Student: Which surface of Streptomyces pyridoxamine 5'-phosphate oxidase does this 90-residue minibinder cover?
The target sequence is MSQEDRFHELDRQECLRLLAKVPVGRVVYTRQALPAVLPVNFCLDTDDSVLLRTSSGSELVRAIDGVVVAFEADEFDVETRSGWSVVVTGRATVVTDAAECERLSQVGPTSWMPLRNAVFVRIESEMVTGRDLR
The starting binder is MSFRSYVEALRAIADEALDDLIEMLKALEDEEDREEVKELIREFVKLLRELKELAEKPDTPENRRRVEEIQREMIEIYEEVYEIYEEYVN

Co-folded model of the target and the binder:
């Protein structure tokens, strides 16, 4: 049995369902002409976009606002040697609409630390790809 | 989620909170308040250092409990500093 037979491509709906099961992923972006990877707490909004909470003055915000980025999340079970990975590719934007900011303050990603200057960043799910290993 | 990824994500978020704590310290004028906040920030930095070390340790219930304890202590420190700072802005 080839290694390829163990990997199966996932459709968009399955990818989004798997993303909803984990609270942490990684933003992949360009910082000073080099690739950067930052672990972040996230959730999905009702439109299936990825939502992050970070500081308004952060290097992350300056690097990704208005820019297409990748977001990756995965889960692997060592005992069953099975798992999945999902990549979302889309434009990241800082949420500035007051009604949206208020809504996200109540239902968005769980805050792991208080931040006075917190903002939300949305990554549109323009392209969603994923694989599982069985 | 891997233990290392979890701890590294928490540390990155806590680094943002540390920057915020330092900005709050800059706004304080009273010497006793500044000294108290400096002590709290030193404790916060020690907790960040411990998180970095824990990221290298095996995923055990004991290590996960310690990470949760550190997070609570960091939140308590942040809230203590904010209470002192709030007196200056109200």
């Amino acid at each position: 049995m080839s290694q390829e037979d163990r990997f199966h491509e996932l459709d968009r709906q399955e990818c989004l369902r798997l993303l909803a099961k984990v609270p942490v992923g990684r933003v992949v972006y360009t910082r000073q002409a080099l690739p950067a990877v930052l672990p972040v707490n996230f959730c999905l909004d009702t439109d299936d976009s990825v939502l992050l909470r970070t500081s308004s003055g952060s290097e992350l915000v300056r690097a990704i606002d208005g820019v297409v980025v990748a977001f990756e999340a995965d889960e692997f079970d060592v005992e069953t040697r099975s798992g999945w990975s999902v990549v979302v590719t889309g434009r990241a934007t800082v949420v500035t609409d007051a009604a949206e900011c208020e809504r996200l303050s109540q239902v968005g990603p769980t805050s792991w630390m208080p931040l006075r200057n917190a903002v939300f960043v949305r990554i549109e799910s323009e392209m969603v790809t994923g694989r599982d290993l069985r | 989620m891997s233990f290392r990824s979890y701890v590294e994500a928490l540390r990155a978020i806590a680094d943002e909170a540390l920057d915020d704590l330092i900005e709050m310290l800059k706004a304080l004028e009273d010497e006793e308040d500044r000294e108290e906040v400096k002590e709290l920030i030193r404790e916060f930095v020690k907790l960040l250092r411990e998180l970095k070390e824990l990221a290298e340790k095996p995923d055990t219930p004991e290590n996960r409990r310690r990470v949760e304890e550190i997070q609570r202590e960091m939140i308590e420190i942040y809230e203590e500093v904010y209470e002192i700072y709030e007196e200056y802005v109200n």

Tutor: It covers several strands and the neighbouring loops, including the target's stretch from Thr110 to Asn117. Binder helices 1 and 3 make most of the contacts, and helix 2 adds Phe44. All the structures and binding effects we discuss are computed, not measured. Each mutant is built on the best design so far, the template, and compared with it.

Student: What does S5D + E16T + D20Q + Y78I do?

Tutor: Predicted binding is greatly reduced. In the starting template, Ser5, Glu16 and Tyr78 hydrogen-bond to the target's Arg26, Thr54 and Arg116 respectively, and Asp20 forms a salt bridge with Arg116. The mutant has no reliable pose, so its contacts are unknown and no single replacement can be blamed.

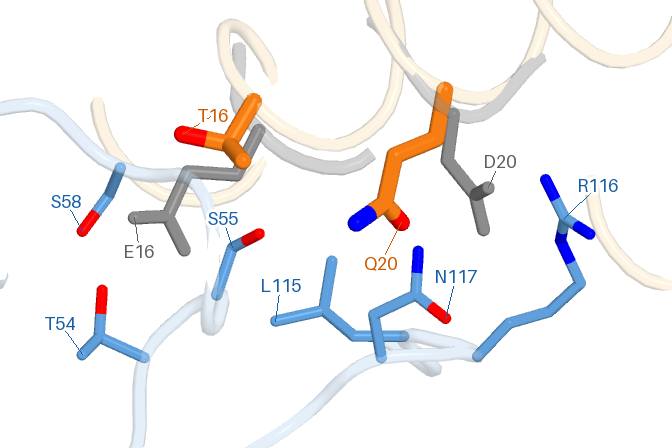
E16T and D20Q, laid onto the earlier pose near Thr54, Ser55 and Arg116, with old side chains gray, new ones orange and target residues blue. Dashes in these pictures mark polar contacts in a single prediction; the discussion ignores those that don't recur across predictions.

Student: And I13E + V45R?

Tutor: This pair is expected to help, and becomes the template. In helix 1, Ile13 only rests against the target's Trp112 and Met113. Glu13 also hydrogen-bonds to their backbone and to Asn41, and pairs with Arg53. A carboxylate suits such a cluster of hydrogen-bond donors. Position 45, in helix 2, has no lasting target contact either way, so Glu13 is the likelier cause.

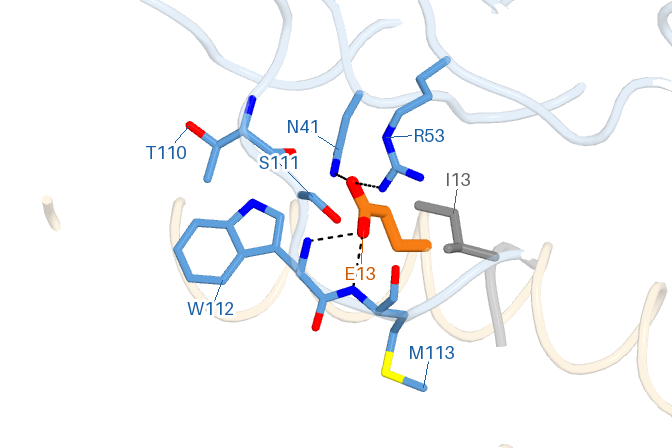
I13E beside target Asn41, Arg53, Trp112 and Met113.

Student: How does A12Y + Y78E fare?

Tutor: It is predicted to bind much worse. Ala12 sits against the target's Val40, whereas the bulky tyrosine reaches Leu38 and Thr54 instead. In helix 3, Glu78 keeps contact with target Pro114 but loses Tyr78's contact with Leu115 and its bond to the Arg116 backbone. Either replacement could be costly.

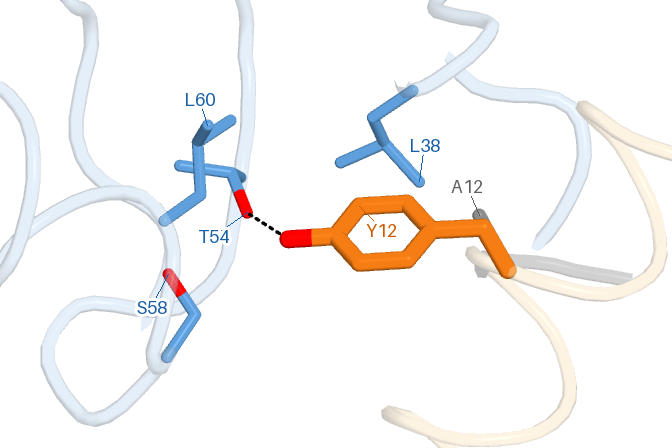
A12Y near target Leu38 and Thr54, with the old binder laid onto the new pose.

Student: What about E13D + D20N + E23Q?

Tutor: Predicted affinity is higher, and all three carry forward. The shorter Asp13 keeps the bonds to the target's Asn41, Arg53 and loop backbone. Asn20 gives up the salt bridge to target Arg116, which binder Glu79 now takes over, and position 23 loses only a faint contact. These contacts don't clearly explain the gain.

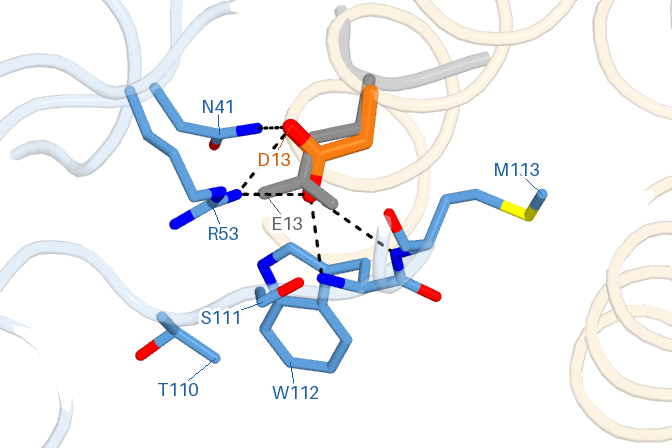
E13D among target Asn41, Arg53, Trp112 and Met113.

Student: What happens with D13I + N20D + R45V?

Tutor: Restoring these starting residues is predicted to diminish binding sharply. Asp20 regains its salt bridge to the target's Arg116, and position 45 still has no steady contact. Ile13 touches target Asn41, Trp112 and Met113 but cannot hydrogen-bond through its side chain, which probably leaves their polar groups without a partner.

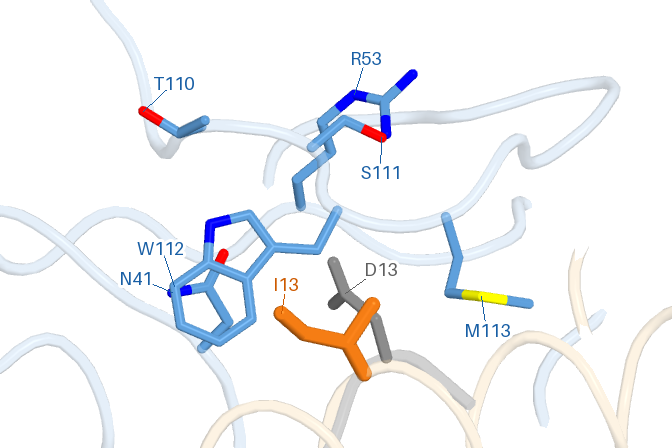
D13I facing target Asn41, Arg53, Trp112 and Met113.

Student: And D13E + E16N?

Tutor: Predicted binding is strongly reduced. Glu13 keeps the hydrogen bonds to the target's Asn41 and loop backbone, though not the Arg53 salt bridge. The shorter, neutral Asn16 still bonds to target Thr54 but loses the Ser55 backbone and Leu115. Since Glu13 has already served in a template, I suspect position 16 more.

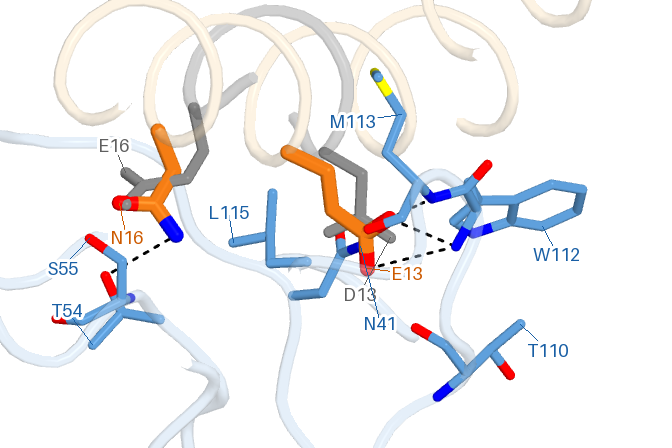
D13E and E16N with target Asn41, Thr54, Ser55, Trp112 and Met113.

Student: What does E8Y + Q71L do?

Tutor: It is expected to hurt. Tyr8 only grazes the target's Val24, which Glu8 lies against. In helix 3, Leu71 touches target Trp112 but lacks the amide through which Gln71 bonds to that residue's backbone. The added nonpolar contact may not repay the lost bond.

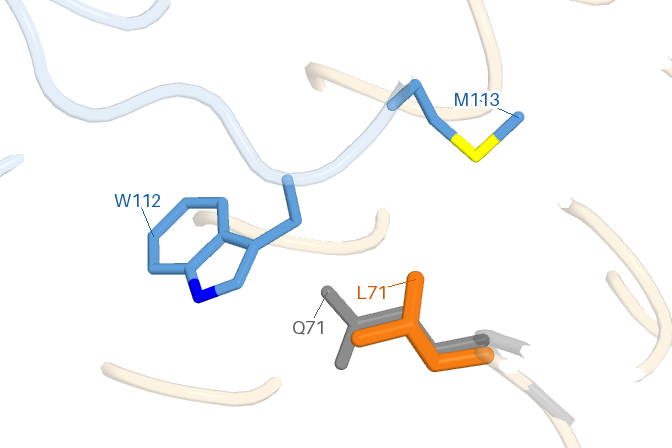
Q71L next to target Trp112 and Met113.

Student: And Q71F + I75Y?

Tutor: Predicted affinity is lower. Phe71 lies against the target's Trp112 and Met113, again without the backbone bond, while Tyr75 meets Met113 and Pro114 just as Ile75 does. Binder Asp13 and Phe44 no longer pack against Met113, so the rings may crowd this spot.

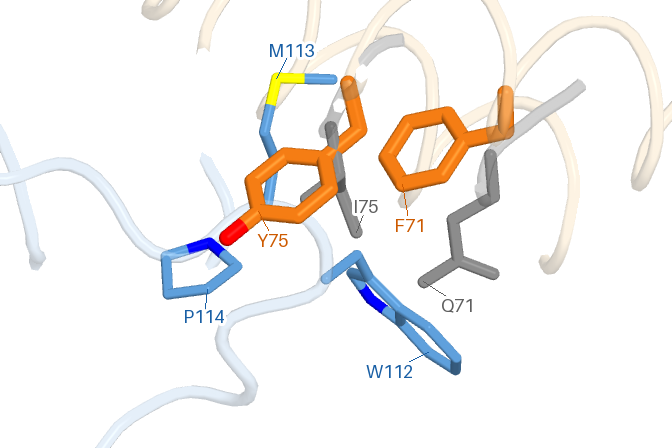
Q71F and I75Y around target Trp112, Met113 and Pro114.

Student: How about S5T + E16P + Y82I?

Tutor: This mutant is predicted to bind worse. Positions 5 and 82 keep their target partners, Pro23 and Arg116. Pro16 retains only Leu115, losing the hydrogen bonds to Thr54 and Ser55. Proline also tends to disrupt a helix, making it the likeliest cause.

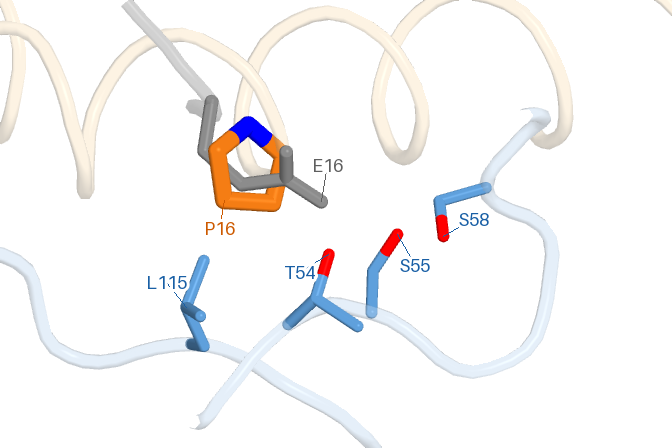
E16P near target Thr54, Ser55 and Leu115.

Student: What comes of S5L + D13S + N20E + Y78F?

Tutor: The set is expected to hurt a great deal. Leu5 shifts from the target's Pro23 to Val22, and Glu20 gains bonds to the Arg116 and Asn117 backbone. Small, neutral Ser13 still bonds to the target loop but loses Asn41 and Arg53. Phe78 lacks the hydroxyl for bonding to the Arg116 backbone.

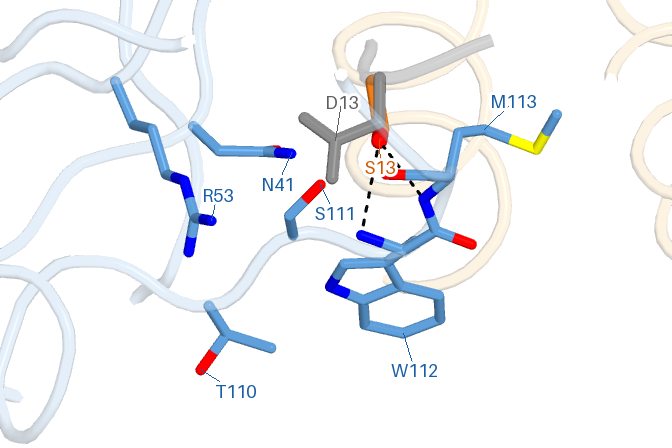
D13S with target Asn41, Arg53, Trp112 and Met113.

Student: And S5L + N20E by themselves?

Tutor: They are predicted to boost binding, and join the template. Leu5 now touches the target's Glu75. Where Asn20 has no steady partner, the longer Glu20 bonds to target Ser55 and lies against Leu115. The comparison also pins the previous mutant's loss on D13S, Y78F or both.

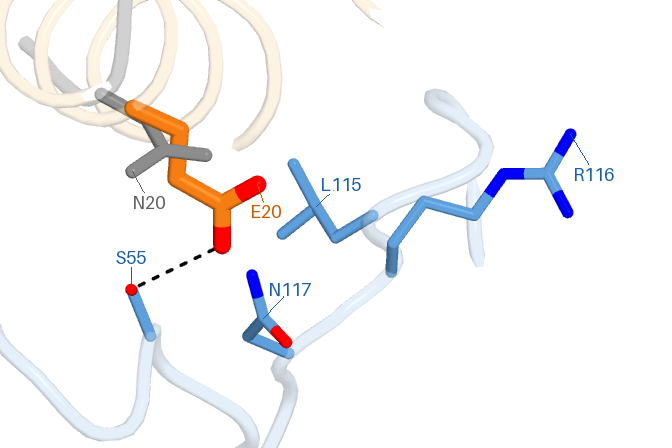
N20E near target Ser55, Leu115 and Arg116.

Student: What about E20R + M74G?

Tutor: Predicted affinity is far lower, and no trustworthy pose emerges. In the template, Glu20 bonds to the target's Ser55 and Met74 rests on target Met113. Arginine puts positive charge near target Arg116, while glycine removes a nonpolar side chain and may loosen helix 3, but both explanations are conjecture.

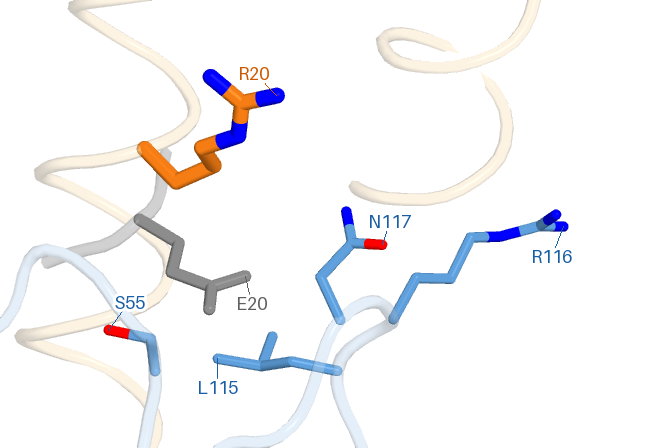
E20R with target Ser55, Leu115 and Arg116.

Student: How does E8D + A14S + F44D + I75L turn out?

Tutor: Predicted binding is heavily reduced. The shorter Asp8 only brushes the target's Val24 and Arg26, losing Glu8's salt bridge to the latter. Ser14 and Leu75 keep much the same contacts as their predecessors. Asp44 loses Phe44's contact with target Met113, and a charge probably suits that nonpolar neighbourhood poorly.

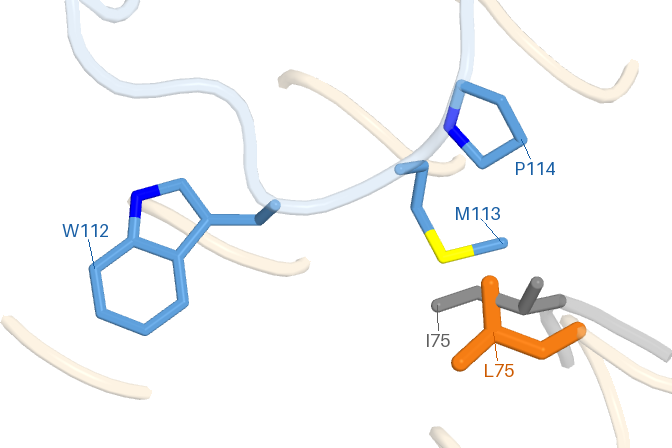
I75L beside target Trp112, Met113 and Pro114.

Student: And L5Q + A12K?

Tutor: These are predicted to diminish binding substantially. Gln5 trades contact with the target's Glu75 for a bond to its Asp74 backbone. Lys12 leaves target Pro39 and Val40 for Asn41, and binder Glu8 loses Val24 and Arg26. A long side chain at 12 may push helix 1 out of place.

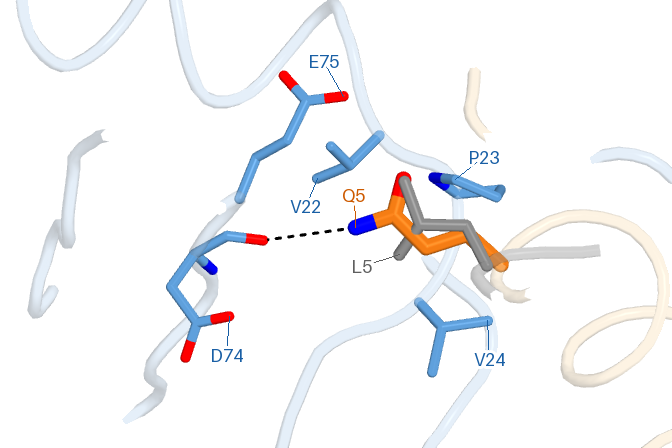
L5Q near target Val24, Asp74 and Glu75.

Student: What does E20R + Y78I do?

Tutor: It is predicted to bind far worse. Arg20 keeps the target's Leu115 but loses the Ser55 bond. Ile78 touches target Met113 and Leu115 but gives up Pro114 and Arg116, although binder Tyr82 picks up a bond to the Arg116 backbone. Both positions lose contacts, so the cost may be shared.

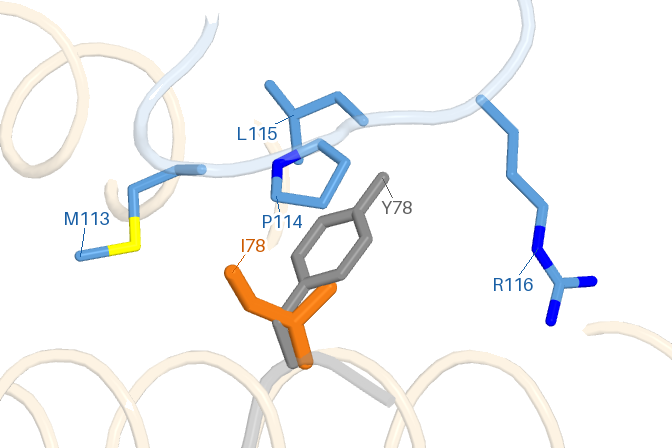
Y78I along target Met113, Pro114, Leu115 and Arg116.

Student: And A12T + F44W + I75T?

Tutor: They are expected to hurt badly. Thr12 bonds to the target's Pro39 backbone and touches Leu38, but loses alanine's fit against Pro39 and Val40. Trp44 still meets target Met113, while the smaller, polar Thr75 loses it. Crowding at 12 and thinner cover of Met113 are both plausible causes.

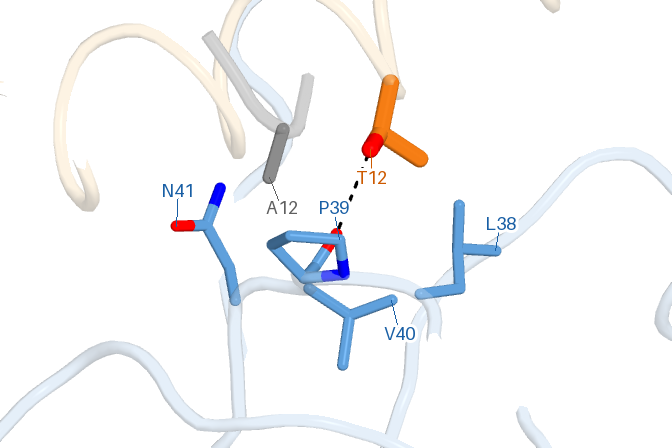
A12T against target Leu38, Pro39 and Val40.

Student: What about A9T + D13E + A14S + A17T?

Tutor: Predicted binding is improved, and all four are kept. Thr9 loses Ala9's backbone bond to the target's Asn41 but adds Val24, Pro39 and Val40 to its Trp112 contact. Glu13 lacks the Arg53 salt bridge, yet bonds to Asn41 and the backbone of both Trp112 and Met113. Ser14, like alanine, hardly reaches the target. Thr17 stays on Met113 and adds a bond to the Pro114 backbone. Threonine's methyl and hydroxyl seem to suit these mixed surfaces, though no replacement is isolated.

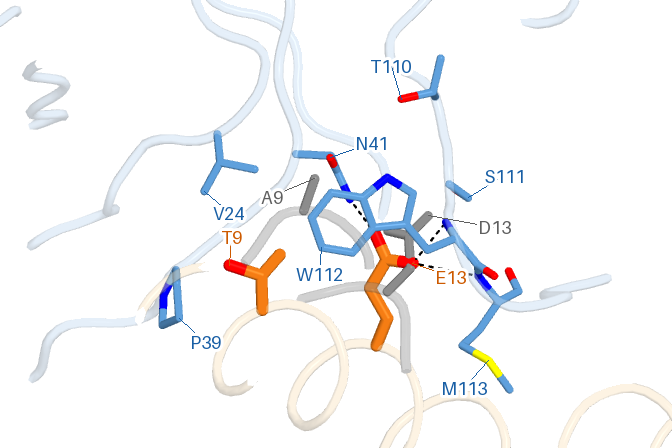
A9T and D13E with target Val24, Pro39, Asn41, Trp112 and Met113.

Student: Which design is best overall?

Tutor: That last mutant, which is predicted to bind far better than the start and has a confidently modelled interface. It carries S5L + A9T + I13E + A14S + A17T + D20E + E23Q + V45R.
Its sequence is MSFRLYVETLRAESDETLDELIQMLKALEDEEDREEVKELIREFRKLLRELKELAEKPDTPENRRRVEEIQREMIEIYEEVYEIYEEYVN

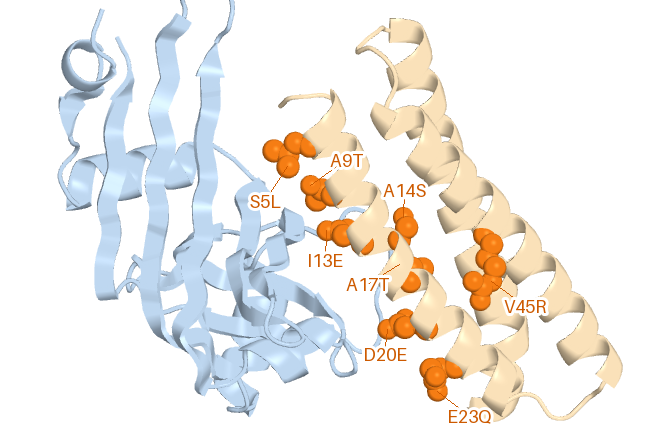
The whole final complex, with the target pale blue, the binder pale orange and side chains that differ from the start as orange spheres.

Student: So what does this target want from a binder?

Tutor: The predictions favor a binder that covers the target's Trp112 and Met113 with nonpolar side chains while hydrogen-bonding to the loop's backbone. Binder Tyr6, Leu10, Phe44, Met74 and Ile75 supply the cover. An acid at 13, either Asp or Glu, and Gln71 supply the bonds. Glu16 serves the target's Thr54 and Ser55, while Glu20 and Tyr78 lie along its Pro114 to Asn117 stretch. Leu5 and threonines at 9 and 17 are favored as parts of improved combinations.

The predictions argue against enlarging Ala12, removing the acid at 13 or 16, and placing arginine at 20, a charge at 44 or a nonpolar residue at 71. Every mutant that replaces Tyr78 is also predicted to bind much worse. Because the replacements all come in groups, these recurring patterns deserve more trust than a verdict on any single one.